# A nanobody against a Rubrivivax acetyltransferase

Our target was a putative N-acetyltransferase from Rubrivivax, possibly a single domain of it: MTQHTPPALEVRPARPEDRALVEAMMVPYLRGFGAEAPYPGLERYGSDARCTALLLWLDGAAGGFALLEQVDAGTTELVEFYVAAQHRHQGCGRRAAEAVFALRPGRWRVGVRQDNGPALVFWRAVLAGKPGLTVREHARPPAWIYEFDASF

We began with this nanobody: QVQLVESGGGLVQAGGSLRLSCTASGYTLKYFTVAWYRQAPGKERELVAAITRGGSTKYADSVKGRFTISRDNTKNTVSLQMDSLKPEDTAVYYCNAGFLAMQSGRILEFWGQGTQVTVSS

Computed backbone of the complex, before any changes:
Amino acid sequence: MTQHTPPALEVRPARPEDRALVEAMMVPYLRGFGAEAPYPGLERYGSDARCTALLLWLDGAAGGFALLEQVDAGTTELVEFYVAAQHRHQGCGRRAAEAVFALRPGRWRVGVRQDNGPALVFWRAVLAGKPGLTVREHARPPAWIYEFDASF
Amino acid sequence: QVQLVESGGGLVQAGGSLRLSCTASGYTLKYFTVAWYRQAPGKERELVAAITRGGSTKYADSVKGRFTISRDNTKNTVSLQMDSLKPEDTAVYYCNAGFLAMQSGRILEFWGQGTQVTVSS
């Protein structure tokens, strides 16, 4: 058996030419929630300085995205987060989340819908896996809110 | 940014009718829950009517049977038909479009600038 290497991961801001990639990945993302494309207000992630779309590149191909919003001068909110199904093994989701947080040192807000048990398990594991990280959890229906400082 | 534009307000006698319209610039309202709110002088903004993406409607008790919210996705429009108007319906009426983010559950809301409705006795 040859050794399996985890996929190379790169996280970077989406460029205007990447819009079609984000839109294509939105289809399976939204379908997983019983929703349909297009994502309402996606245009903001190309025209509003407080809104940033990130691409997740896995082994040189688009494998996910994140939508970020600056909610005040020092706080970033993770609004949407997607890793394509073929990459959801061997910790790729956790690695991607950590890479996203590393791009924006400072305060973070991660909301997780209360009716999404798998996402709650995932985010708790990601945040618990960071030694020395203090995470504040509170309810703001329909979500649980996790707040922390990602000064890595 | 999403730009919501209300129209159809004005001055009308008690017992009269008006039809308000809400459109979005650059976006499709079809995918949002759209609501009308109103704010009278010295009062807090209150919900009047809402229509979901799937077409379900909700009304404040004070307007039930007199107001009808509807959407026409082919014209990218949500309308509020207001019949049997009363002086207490006098207010600025605001269109609101809302969307619940899939991951975060953040409620994303967009507001129009408002349109004045004045009902004289």

Numbering runs sequentially along each chain, without an antibody scheme. Every structure, and every gain, loss or tie, was computed rather than measured.

Let's look at the site. The binder's CDR3 lay against target strands carrying Glu77, Val79, Glu80 and Gly111, and reached helix residues Tyr29, Leu30 and Phe33. CDR1 and CDR2 met the target loop around Pro38 and Pro40. All substitutions were in the binder, and the starting nanobody served as our first running best.

## Met102 to Asp, Ser104 to Met

The predicted effect of these CDR3 substitutions, judged against the running best, was a large reduction in binding. No reliable pose emerged. Met102 had nestled against the target's Tyr29, Leu30 and Phe33, an unlikely home for a charge, while Ser104 had hydrogen-bonded to the target's Val79 backbone, which a methionine side chain cannot do.

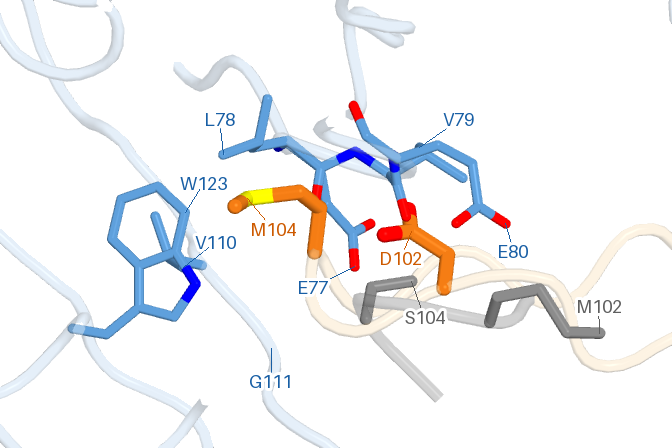
Met102 to Asp and Ser104 to Met, overlaid on the earlier pose near Val79 and Glu80, with old side chains gray, new ones orange and target residues blue. Here and below, any dashes link polar atoms that lie close in one sampled model; some don't hold up in repeat predictions, and the text doesn't count them.

## Arg106 to Gly, Phe110 to Val

This CDR3 change hurt predicted binding and left the pose uncertain. Arg106 had formed salt bridges with the target's Glu69 and Glu77, whereas Phe110 only grazed its Arg44. The lost charge was the likelier culprit.

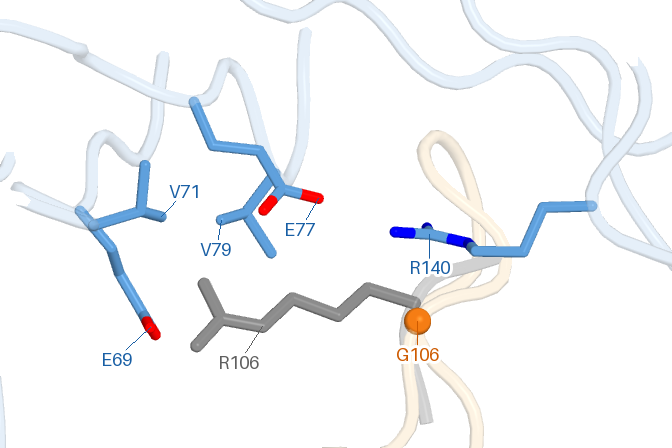
Arg106 to Gly near target Glu69 and Glu77.

## Ala101 to Gly, Arg106 to Asn

Evaluated together, these gave much weaker predicted binding than the running best, with no dependable pose. Asparagine could not replace Arg106's salt bridges. Ala101 had only brushed the target, but glycine there may have loosened CDR3.

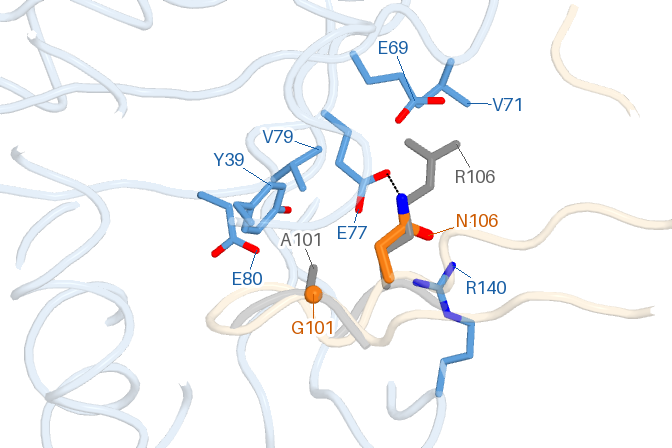
Arg106 to Asn and Ala101 to Gly near target Tyr39, Glu69 and Glu77.

## Tyr31 to Phe, Leu108 to Ala

What this pair produced was essentially unaltered predicted binding, so the running best stayed. In CDR1, phenylalanine kept the contact with the target's Pro38 and added Pro40, suggesting the hydroxyl was dispensable. In CDR3, alanine gave up only a faint touch on target Arg44.

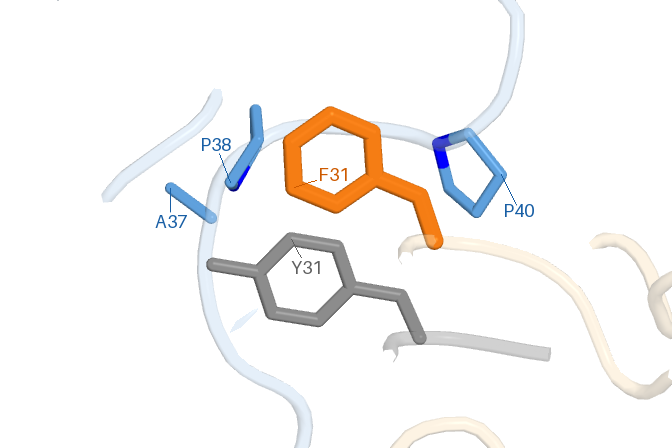
Tyr31 to Phe beside target Pro38 and Pro40.

## Tyr27 to Lys, Ser104 to Phe

With these included, the binder was expected to underperform the running best badly, and it could not be placed with confidence. CDR1's Tyr27 had scarcely met the target's Glu43. More suspicious was a second bulky replacement for Ser104, probably crowding the target's Val79 and Gly111.

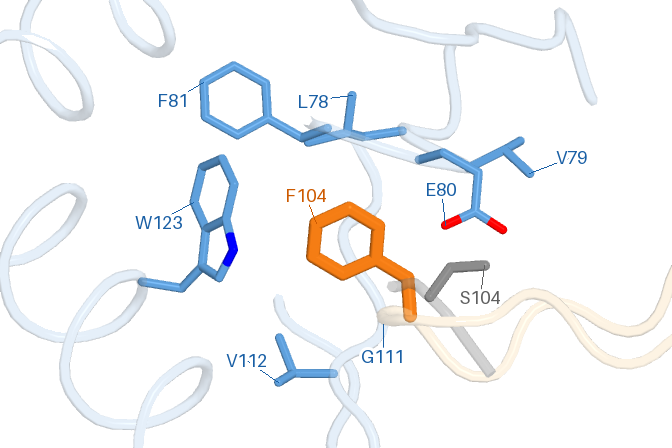
Ser104 to Phe near target Val79 and Gly111.

## Tyr31 to His, Gln103 to Tyr

If these were made, the prediction said, binding would be about the same, so neither was kept. Histidine lay against both target prolines, Pro38 and Pro40. In CDR3, Tyr103 lost glutamine's hydrogen bond to the target's Gly111, but kept those to Glu80, Arg113 and Trp123 and gained packing on Phe33, Phe81 and Ala119, perhaps an even trade.

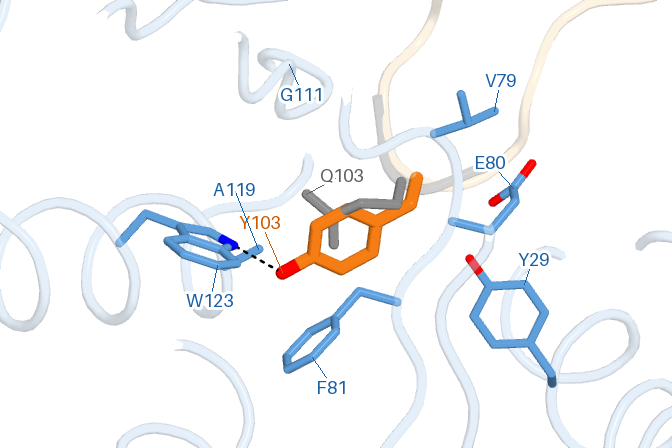
Gln103 to Tyr among target Glu80, Phe81 and Trp123.

## Phe32 to His, Gly105 to Glu

The predicted effect here was neutral, and the running best stood. CDR1's His32 still rested on the target's Pro40. Glu105 gained a salt bridge to target Arg113, but its CDR3 neighbours Leu100 and Gln103 lost packing, possibly cancelling the benefit.

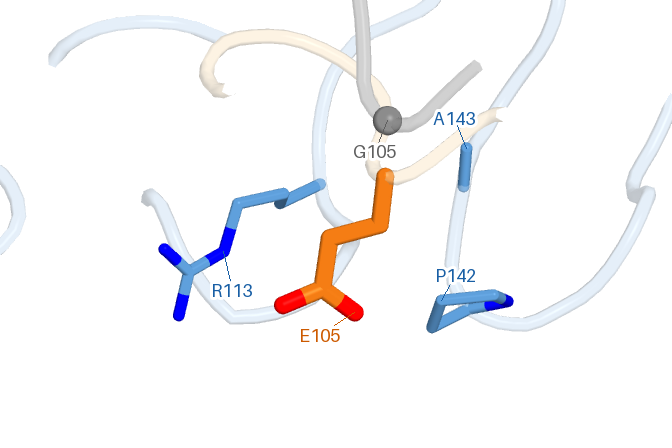
Gly105 to Glu beside target Arg113 and Pro142.

## Phe32 to Thr, Ala101 to Asp

This change hurt predicted binding severely, leaving no trustworthy pose. Threonine removed the ring that had covered the target's Pro40. Aspartate put a negative charge where Ala101 had sat near target Val79 and Glu80, risking burial and repulsion.

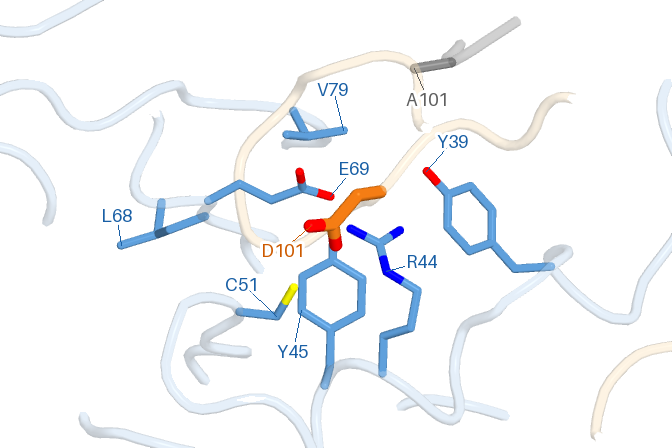
Ala101 to Asp, overlaid on the earlier pose near target Tyr39, Glu69 and Val79.

## Phe99 to Ser, Ile107 to Val

Evaluated next, this CDR3 design was predicted to bind more strongly and became the running best, carrying both substitutions forward. Ser99 kept the target's Pro40 but lost Tyr39, and position 107 had no lasting contact either way. Elsewhere, the binder's Tyr27 gained target Arg44 while its Leu100 left Pro142. These contacts did not clearly explain the gain.

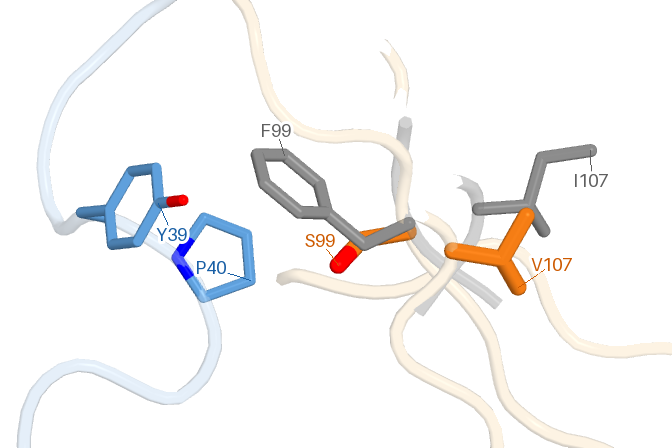
Phe99 to Ser and Ile107 to Val, with target Tyr39 and Pro40.

## Tyr31 to Ile, Leu108 to Ala

What these produced was weaker predicted binding. Tyr31 now spanned the target's Pro38 and Pro40, but isoleucine reached only Pro40. Alanine loosened the packing Leu108 now had on target Arg44, and the binder's Arg53 lost backbone hydrogen bonds. Since Ala108 had been tolerated alongside Phe31, the missing ring was suspect, although the background had changed.

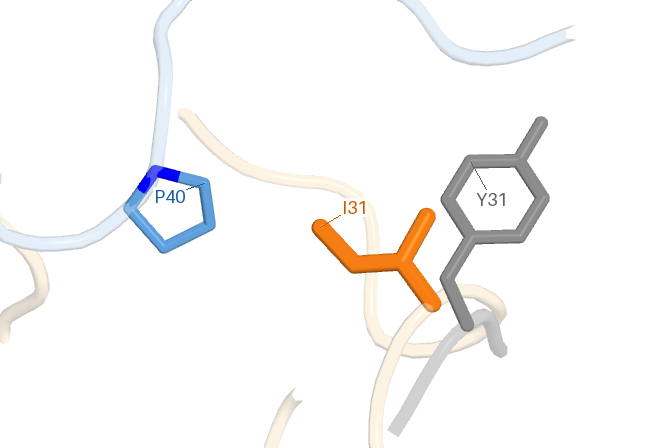
Tyr31 to Ile beside target Pro40, with the old binder overlaid on the new pose.

## Arg53 to Glu, Leu108 to Ile

With this pair, the binder was expected to underperform the running best. CDR2's Arg53 had hydrogen-bonded to the target backbone at Glu36, Ala37 and Pro38. Glutamate, unable to donate such bonds, made no steady contact. Meanwhile, position 108 moved from target Arg44 to Tyr39 and Pro40.

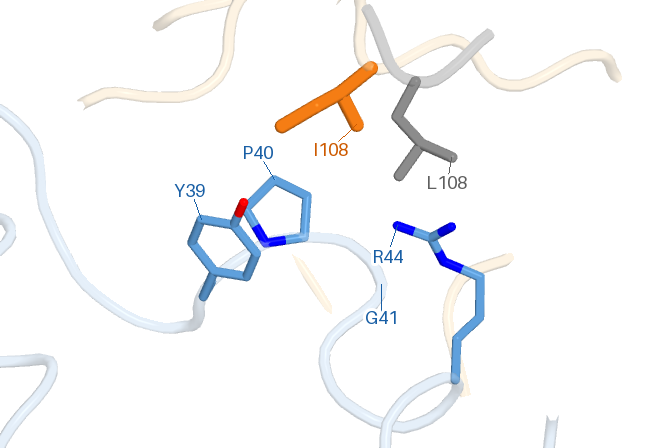
Leu108 to Ile near target Tyr39, Pro40 and Arg44.

## Arg53 to Asn, Leu108 to Phe

If these were made, predicted binding would be heavily compromised. No convincing pose was found. Asparagine may have been too short for Arg53's backbone partners, and phenylalanine too bulky beside the target's Arg44.

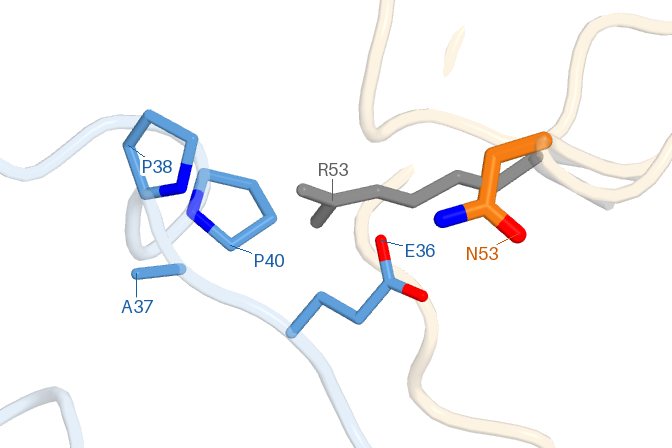
Arg53 to Asn, overlaid on the earlier pose near target Glu36, Ala37 and Pro38.

## Leu100 to Ile, Leu108 to Thr

The predicted effect of this CDR3 pair was an improvement, and both entered the new running best. Yet position 100 lost its faint touch on the target's Arg113, and Thr108 only skimmed Arg44. The binder's Gln1 gained a hydrogen bond to target Arg50. Perhaps the two beta-branched side chains steadied the loop, but the contacts could not tell us.

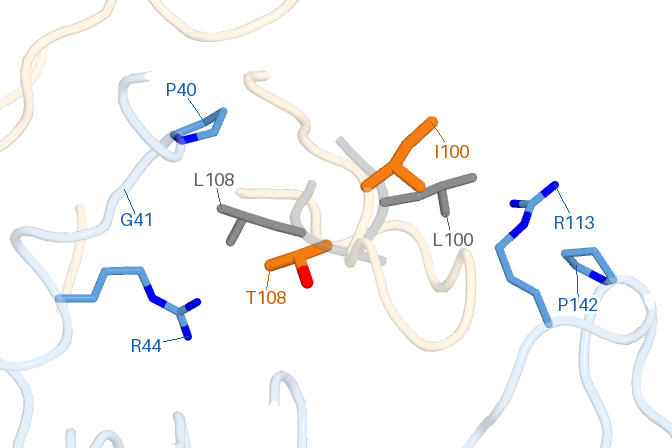
Leu108 to Thr and Leu100 to Ile near target Arg44 and Arg113.

## Tyr27 to Thr, Arg53 to Gln

This change hurt predicted binding. Thr27 traded packing on the target's Glu43 and Arg44 for a hydrogen bond to Glu43. Gln53 lost arginine's bonds to the target's Ala37 and Pro38 backbone, and the binder's Gln1 let go of Arg50.

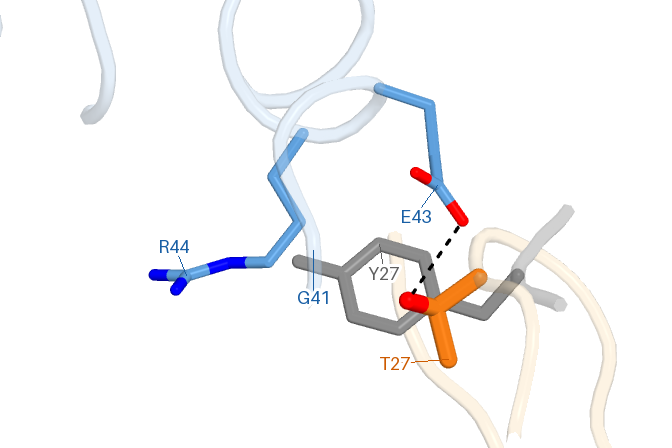
Tyr27 to Thr beside target Glu43 and Arg44.

## Phe32 to Tyr, Phe110 to Tyr

Evaluated with two added hydroxyls, the binder was predicted to bind more weakly than the running best. Tyr32 hydrogen-bonded to the target's Glu43, and Tyr110 to its Arg44. However, position 32 left target Pro40 and Gly41, and the binder's Tyr27, Thr28 and Ser99 each lost a contact. The new bonds apparently did not repay those losses.

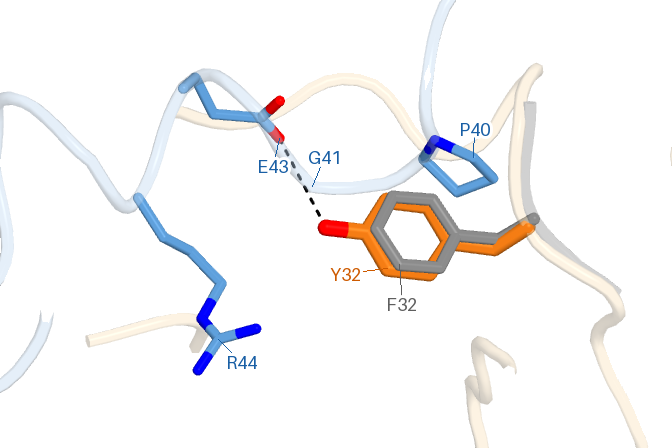
Phe32 to Tyr near target Pro40, Gly41 and Glu43.

## Gly105 to Arg, Phe110 to Pro

What these produced was far weaker predicted binding, without a credible pose. Arginine at 105 would have faced the like charge of the target's Arg113. Proline removed the ring packed on target Arg44 and may have distorted the base of CDR3.

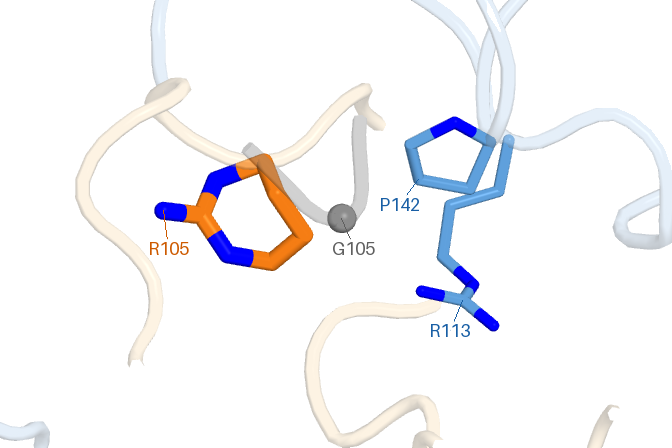
Gly105 to Arg near target Arg113 and Pro142.

## What this target wants

The best design carried Ser99, Ile100, Val107 and Thr108. It was predicted to bind far better than the start, with moderate confidence in its interface.

Here is its sequence: QVQLVESGGGLVQAGGSLRLSCTASGYTLKYFTVAWYRQAPGKERELVAAITRGGSTKYADSVKGRFTISRDNTKNTVSLQMDSLKPEDTAVYYCNAGSIAMQSGRVTEFWGQGTQVTVSS

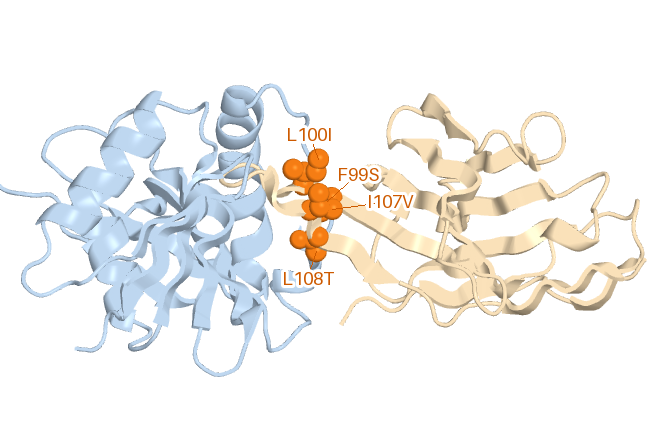
The final complex, with the target pale blue, the binder pale orange and side chains differing from the start as orange spheres.

Every substitution came paired, so lessons about single positions remain inferences. In the binder's CDR3, the predictions favored hydrophobic Met102 against the target's Tyr29, Leu30 and Phe33, glutamine or tyrosine at 103 bonding to Glu80 and Arg113, a small Ser104, and positive Arg106 facing Glu69 and Glu77.

Along the target's proline-bearing loop, they favored rings at binder positions 31 and 32 and a long hydrogen-bond donor, Arg53. They also favored keeping the binder's Tyr27 and Phe110 against target Arg44. The gains came from smaller or beta-branched residues flanking the CDR3 tip.

The predictions argued against acids at binder positions 53, 101 and 102, bulk at 104, arginine at 105, proline at 110, losing the charge at 106, and trading established packing for new hydrogen bonds.